# Reading side-chain swaps in an antibody against ribosomal protein uL29

The starting design is an antibody Fv that the prediction cannot place confidently on its target, large ribosomal subunit protein uL29 from Myxococcia. Every structure and binding outcome here comes from computation rather than experiment.

Target: MSDVAEANALRERTDEELQSFIKEKQHELFRLRFQHFTGQLENTAKMKAVRREVARAKTLWAERHPSQRARLRAGGGEQGAES

Starting design: VH: EVQLQESGPSLVKPSQTLSLTCSVTGDSITSDSWSWIRKFPGNKLEYMGYIRIDGSTHYHPSLKSRISITRDTSKNQHYLQLSSVTTEDTATYYCANGNLDYWGEGTLVTVSA VL: DIVLTQSPATLSVTPGDSVSLSCRASQSIISSLHWYQQKSHESPRLLIKYASQLESGIPSRFSGSGSGTDFTLSINSVETEDFGMYFCQQSYRSDITFGGGTKLEIK

Co-folded model of the target and the binder:
Amino acid sequence: MSDVAEANALRERTDEELQSFIKEKQHELFRLRFQHFTGQLENTAKMKAVRREVARAKTLWAERHPSQRARLRAGGGEQGAES
Amino acid sequence: EVQLQESGPSLVKPSQTLSLTCSVTGDSITSDSWSWIRKFPGNKLEYMGYIRIDGSTHYHPSLKSRISITRDTSKNQHYLQLSSVTTEDTATYYCANGNLDYWGEGTLVTVSA
Amino acid sequence: DIVLTQSPATLSVTPGDSVSLSCRASQSIISSLHWYQQKSHESPRLLIKYASQLESGIPSRFSGSGSGTDFTLSINSVETEDFGMYFCQQSYRSDITFGGGTKLEIK
Repeated sequence: MSDVAEANALRERTDEELQSFIKEKQHELFRLRFQHFTGQLENTAKMKAVRREVARAKTLWAERHPSQRARLRAGGGEQGAES
Repeated sequence: EVQLQESGPSLVKPSQTLSLTCSVTGDSITSDSWSWIRKFPGNKLEYMGYIRIDGSTHYHPSLKSRISITRDTSKNQHYLQLSSVTTEDTATYYCANGNLDYWGEGTLVTVSA
Repeated sequence: DIVLTQSPATLSVTPGDSVSLSCRASQSIISSLHWYQQKSHESPRLLIKYASQLESGIPSRFSGSGSGTDFTLSINSVETEDFGMYFCQQSYRSDITFGGGTKLEIK
């Protein structure tokens, strides 16, 4: 899927769905980072792809809710790494 | 600029299927999701449903058994079908994009014996 | 369903007055609230998205505020072209709903 098609598909998500998407992808990124740190991850391309998905989703959230941006970051789990 | 135009019959008999076409110009329908909204007498708006970029659909629960939204990418059109209509389906029908920032002109459909 | 309750149902004003229209959601929708204008024989026109973001091409006399459950559309110095129906709409959940509308009419 191209970056434009992925961005368009993401913009179809409701705010409730977007919150869930961000949380799920942050969890996946944490798991991939652990596998990489322990030497169990042979291909880091997936980690880069998930990081990009999280960044894209967070950008969309900030566009929708500028005053609510901090609420996502304070909402619990660890923040994903930024490249 | 993106323009939308509804077309179809203005009069439908009870128990028939209402079929409307939305023709889109100025952009490809594969770049967005597309919605149908209707306005009843008395100015009440109801969101009927939409078709996503991937072709999957979401419908208002009260209409789910009677509604179908489809598209033809080669004609740059999307369609509404509403089966088993009654006089309570009399409304002005609009097509719009997913974010509801582009709307068609609307078409009045009367359901009458 | 998320119910959006608009008040008042009708607002009679003289051009030049400043007005506020209310929309209340039955549950928190954060800032997923949008405002539309519909004049007679026209399609709805998006004015404000995400509670407070003015849509391109909309006059700056329109503004929106609120979050959570209580939202306001404000028109500073109503012009004759502003009379018509105003609707709020939520996009927090896939089952999108509209408010019942407020009619802005000349006194």

Numbering is sequential along each chain. Antibody residues are marked heavy or light, and all others belong to the target. Each variant builds on, and is compared with, the best design so far.

## Heavy I53V + light Y50K

Problem: What follows from shortening heavy Ile53 (CDR-H2) and making light Tyr50 (CDR-L2) a lysine?

Solution: Predicted binding is weaker. Neither design has a reliable placement, so contacts cannot explain why.

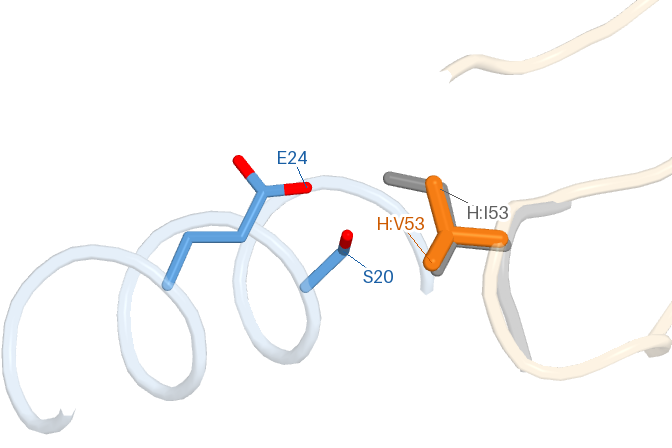
Heavy I53V with target Ser20 and Glu24, the old binder overlaid on the new pose (old side chain gray, new orange, target blue). These views use one predicted model apiece and draw its polar contacts as dashes; the text follows the consensus of the predictions, so the two can differ.

## Light S31I + Y50H

Problem: How does isoleucine at light 31 (CDR-L1) fare alongside histidine at light 50?

Solution: The variant comes out behind in the prediction. Its position remains uncertain, leaving no contacts to interpret.

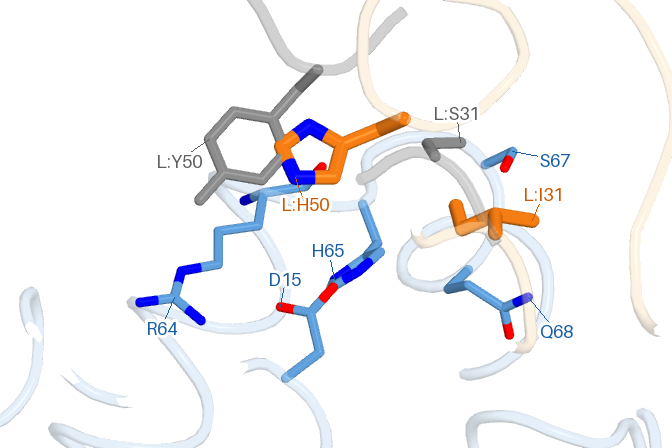
Light S31I + Y50H with target Asp15, Arg64 and His65.

## Light S32F + S94N

Problem: What if two light serines become phenylalanine (CDR-L1) and asparagine (CDR-L3)?

Solution: The antibody is predicted to bind more weakly, again without a dependable interface to explain it. The starting design stays.

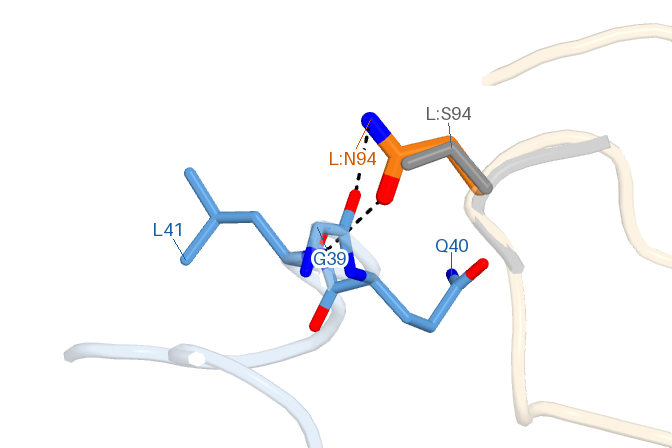
Light S94N with target Gly39, Gln40 and Leu41, the old binder overlaid on the new pose.

## Heavy G98K + light S91T

Problem: What do a lysine in CDR-H3 and a threonine in CDR-L3 do?

Solution: Predicted binding is far stronger, and both swaps are kept. A defined interface appears: heavy Lys98 rests against Glu12 and hydrogen-bonds to its backbone, while light Thr91 forms a backbone-to-backbone hydrogen bond with Asp15. A positive side chain plausibly suits this acidic stretch, though the swaps' shares cannot be separated.

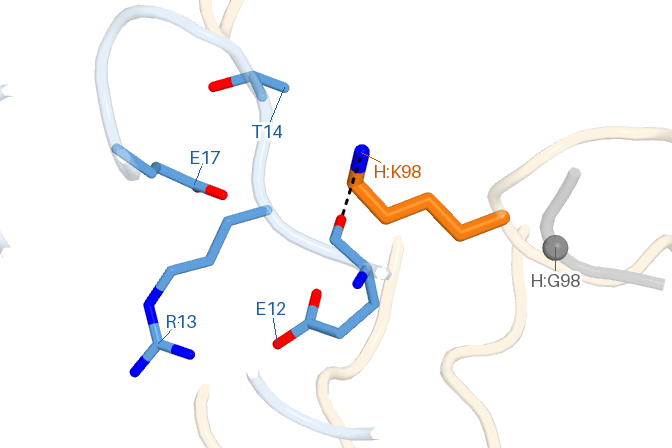
Heavy G98K with target Glu12, Arg13, Thr14 and Glu17.

## Heavy S33D + light Y92R

Problem: How does the design respond to aspartate in CDR-H1 and arginine in CDR-L3?

Solution: It falls far behind in the prediction and loses its defined placement. Heavy Ser33 had hydrogen-bonded to Glu12, which could repel an aspartate. Light Tyr92 had lain against Asp15 and bonded to Glu16 through the backbone. Either swap could be responsible.

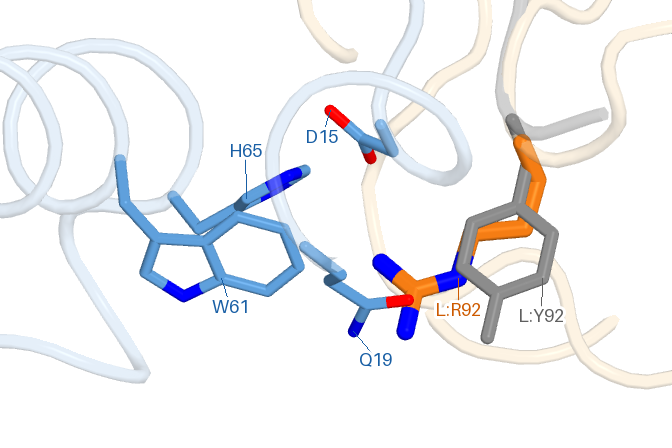
Light Y92R with target Asp15, Gln19, Trp61 and His65, the variant overlaid on the earlier pose.

## Heavy S33Y + N99D

Problem: What about tyrosine at heavy 33, with aspartate at heavy 99 (CDR-H3)?

Solution: Predicted binding is much weaker, and the placement again becomes uncertain. Tyrosine may be too bulky for heavy Ser33's spot against Glu12. Heavy Asn99 only grazed Arg11, but aspartate brings negative charge toward a largely acidic patch.

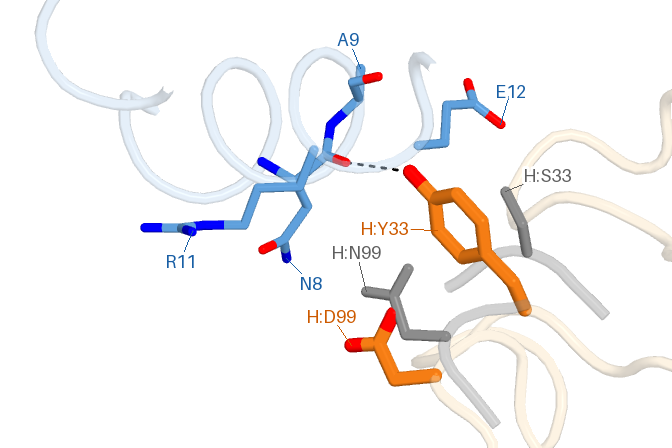
Heavy S33Y + N99D with target Asn8, Ala9, Arg11 and Glu12.

## Light Y50R + T91S

Problem: What happens when light 50 becomes arginine and light 91 returns to serine?

Solution: This variant is predicted to bind more weakly. Light Arg50 gains a salt bridge with Asp15, but replaces tyrosine's hydrogen bond to Arg64 with a clash of like charges. Light Ser91 lacks threonine's backbone bond to Asp15, and heavy Tyr50 and Arg52 release Glu17. The losses apparently outweigh the gains.

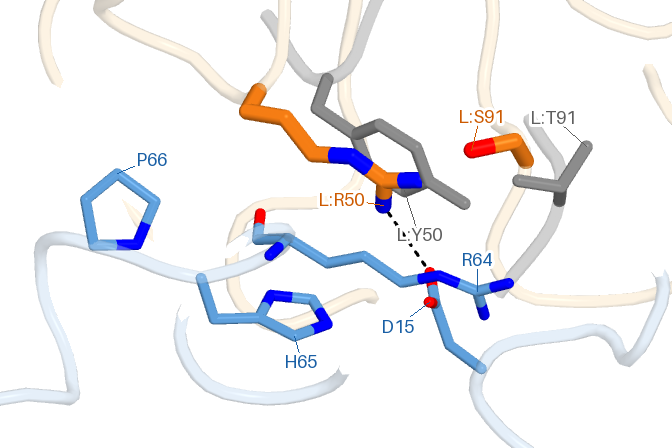
Light Y50R + T91S with target Asp15, Arg64 and His65.

## Heavy R52H + light T91N

Problem: How do histidine at heavy 52 (CDR-H2) and asparagine at light 91 compare?

Solution: They come out behind in the prediction. Histidine, shorter and mostly neutral, gives up heavy Arg52's salt bridge with Glu17. Light Asn91 loses the backbone bond to Asp15, and heavy Tyr50 loses its bond to Glu17.

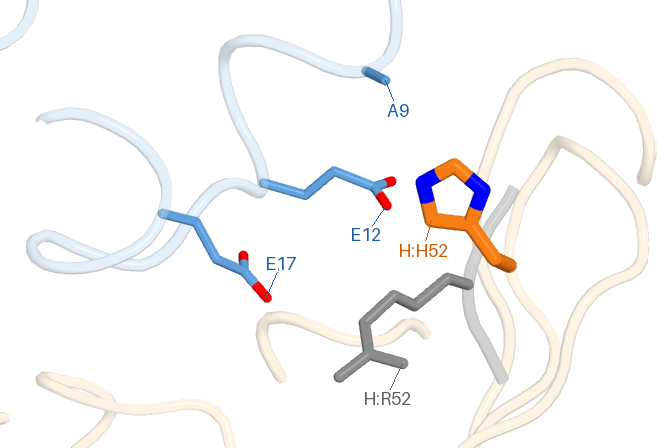
Heavy R52H with target Ala9, Glu12 and Glu17.

## Light T91I + Y92W

Problem: What is the effect of two more hydrophobic residues in CDR-L3?

Solution: Predicted binding is weaker. Light Trp92 covers more target than tyrosine did, adding Gln19 and Trp61. However, light Ile91 only brushes Asp15, and heavy Tyr50 and Arg52 both lose Glu17. Extra packing seems not to repay the missing polar bonds.

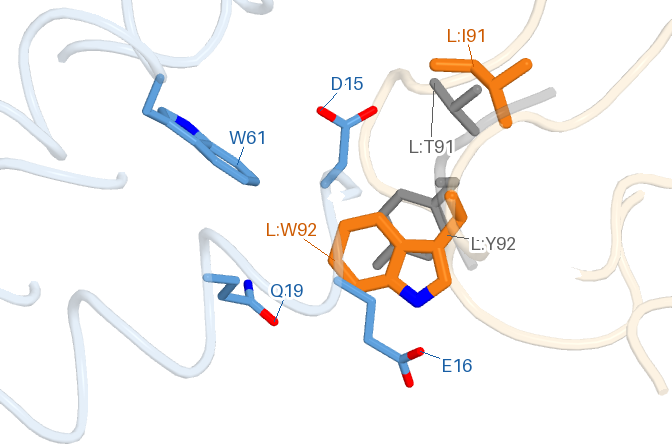
Light T91I + Y92W with target Asp15, Glu16, Gln19 and Trp61.

## Heavy N99R + light S94T

Problem: What changes with arginine at heavy 99 and threonine at light 94?

Solution: The variant is predicted to bind far more tightly and becomes the best design so far. Heavy Arg99 lies against Arg11 and Glu12, where asparagine made only glancing contact. Light Thr94 keeps serine's hydrogen bonds to Thr14 and Glu16, and trades the one to Glu17 for packing. A closer fit at either site may contribute.

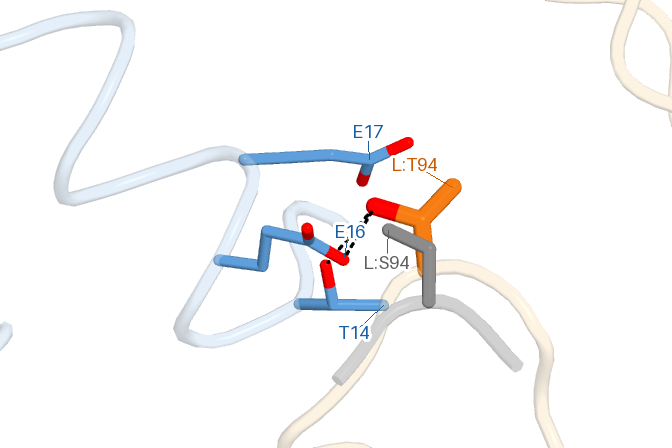
Light S94T with target Thr14, Glu16 and Glu17.

## Heavy I53L + light Y92K

Problem: How do leucine at heavy 53 and lysine at light 92 perform?

Solution: Predicted binding is about the same, and neither swap is kept. Heavy Leu53 retains Ala9 but loses isoleucine's contacts with Ala5 and Asn8. Light Lys92 preserves both the Asp15 packing and the Glu16 backbone bond, suggesting that a ring is not essential there.

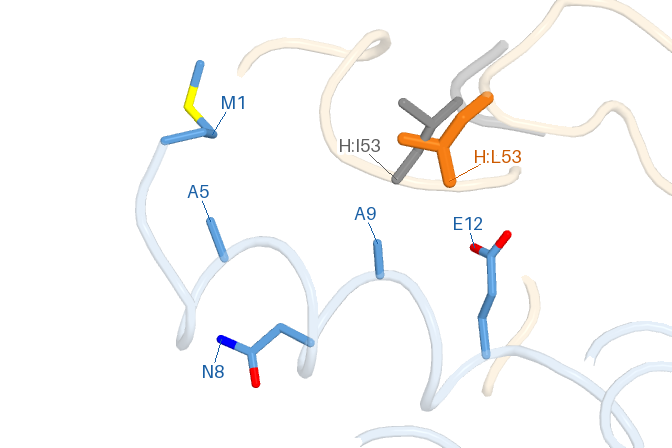
Heavy I53L with target Ala5, Asn8 and Ala9.

## Heavy R99Y + light T94H

Problem: What if heavy 99 and light 94 both carry rings?

Solution: The design comes out far behind in the prediction. Heavy Tyr99 exchanges arginine's packing for hydrogen bonds to the Glu12 and Arg13 backbones. Light His94 merely rests on Thr14, losing threonine's hydrogen bonds, and CDR-H1 loses backbone bonds to Asn8 and Glu12. The rings may disturb the fit.

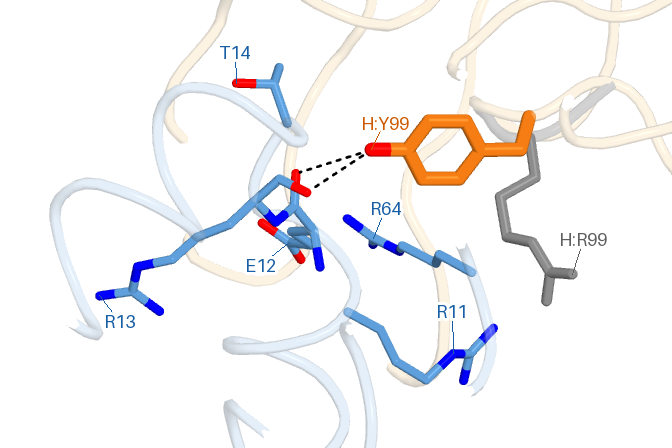
Heavy R99Y with target Arg11, Glu12 and Arg13, the old binder overlaid on the new pose.

## Heavy K98G + R99Q

Problem: What follows when both CDR-H3 positions become neutral?

Solution: Predicted binding is far weaker. Heavy Lys98 had held Glu12 and, by this stage, formed a salt bridge with Glu17, whereas glycine makes no lasting contact. Heavy Gln99 bonds to the Arg11 backbone but loses arginine's packing. This supports a role for long, positive side chains here, without separating the two.

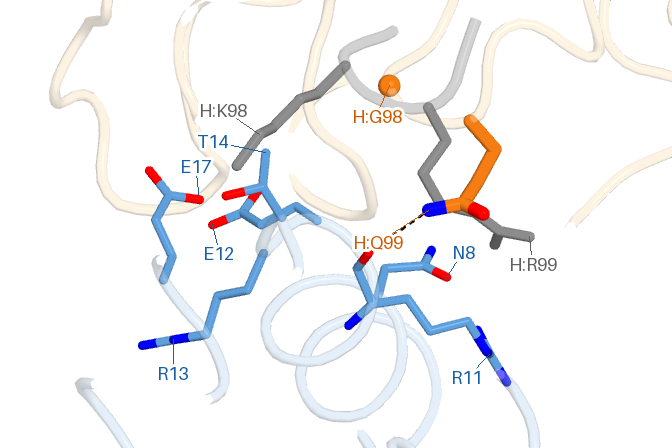
Heavy K98G + R99Q with target Arg11, Glu12 and Glu17.

## Heavy Y50R + light I30N

Problem: How does arginine at heavy 50 (CDR-H2) fare with asparagine at light 30 (CDR-L1)?

Solution: The antibody is predicted to bind much more weakly. Heavy Arg50 turns tyrosine's hydrogen bond with Glu17 into a salt bridge, but may crowd heavy Arg52 and Lys98, which already pair with that acid. Light Asn30 keeps Gln68 while losing isoleucine's packing against Trp61 and His65, another plausible cost.

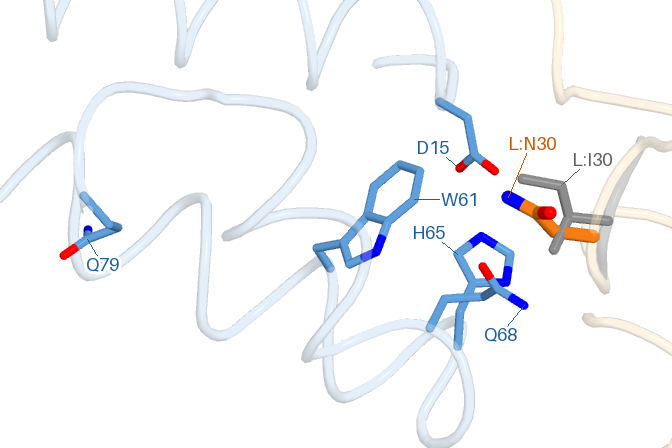
Light I30N with target Trp61, His65 and Gln68.

## Heavy D32L + light S31R

Problem: What do leucine in CDR-H1 and arginine in CDR-L1 bring?

Solution: The variant comes out ahead in the prediction, and both swaps carry forward. Heavy Leu32 still touches Asn8 but removes aspartate's negative charge beside Glu12, probably easing repulsion. Light Arg31 trades serine's backbone bond to His65 for packing, at the price of approaching positive Arg71.

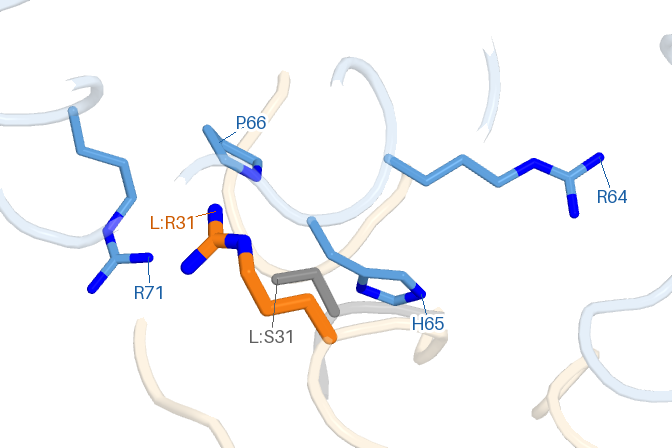
Light S31R with target Arg64, His65 and Arg71.

## Light R31S + R93K

Problem: What if light 31 reverts to serine and light 93 (CDR-L3) becomes lysine?

Solution: Predicted binding is essentially unchanged, so the best design so far stays. Light Ser31 regains its backbone bond to His65, while light Lys93 loses arginine's salt bridge with Glu16. This hints that heavy Leu32 supplied the previous gain, although these two swaps might offset each other.

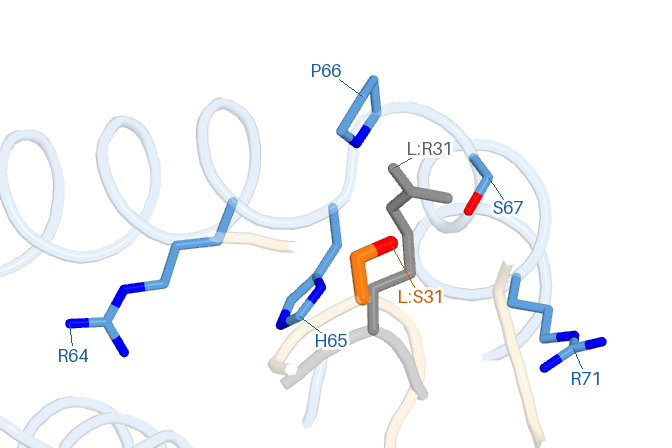
Light R31S with target Arg64, His65 and Arg71.

## What this target wants from a binder

The best design overall carries heavy D32L + G98K + N99R and light S31R + S91T + S94T. It has a confident modelled interface and is predicted to bind far more tightly than the start.

Final design: VH: EVQLQESGPSLVKPSQTLSLTCSVTGDSITSLSWSWIRKFPGNKLEYMGYIRIDGSTHYHPSLKSRISITRDTSKNQHYLQLSSVTTEDTATYYCANKRLDYWGEGTLVTVSA VL: DIVLTQSPATLSVTPGDSVSLSCRASQSIIRSLHWYQQKSHESPRLLIKYASQLESGIPSRFSGSGSGTDFTLSINSVETEDFGMYFCQQTYRTDITFGGGTKLEIK

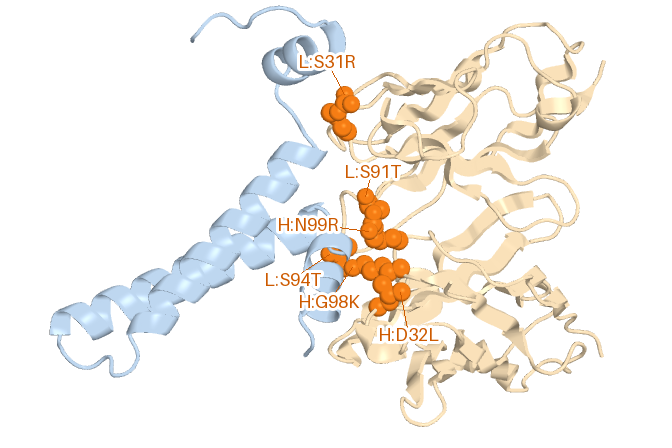
The final complex, with the target pale blue, the binder pale orange and side chains changed from the start as orange spheres.

Because the swaps came in pairs, these preferences are inferences. Against the acidic stretch from Glu12 to Glu17, the predictions favor long, positive side chains at heavy 52, 98 and 99. They also favor small hydroxyl residues at heavy 33, facing Glu12, and light 94, facing Glu16. Threonine at light 91 and tyrosine or lysine at light 92 support backbone bonds to Asp15 and Glu16.

Around that core, the predictions favor tyrosine at heavy 50 for Glu17 and at light 50 for Arg64. Hydrophobic side chains suit heavy 32 and 53, against the target's first helix, and light 30, against Trp61 and His65.

They disfavor acids near Glu12, rings at heavy 33 or light 94, and changes that release Glu17. Positive charge needs careful placement: both variants with arginine at a position 50 gain a salt bridge yet come out behind in the prediction.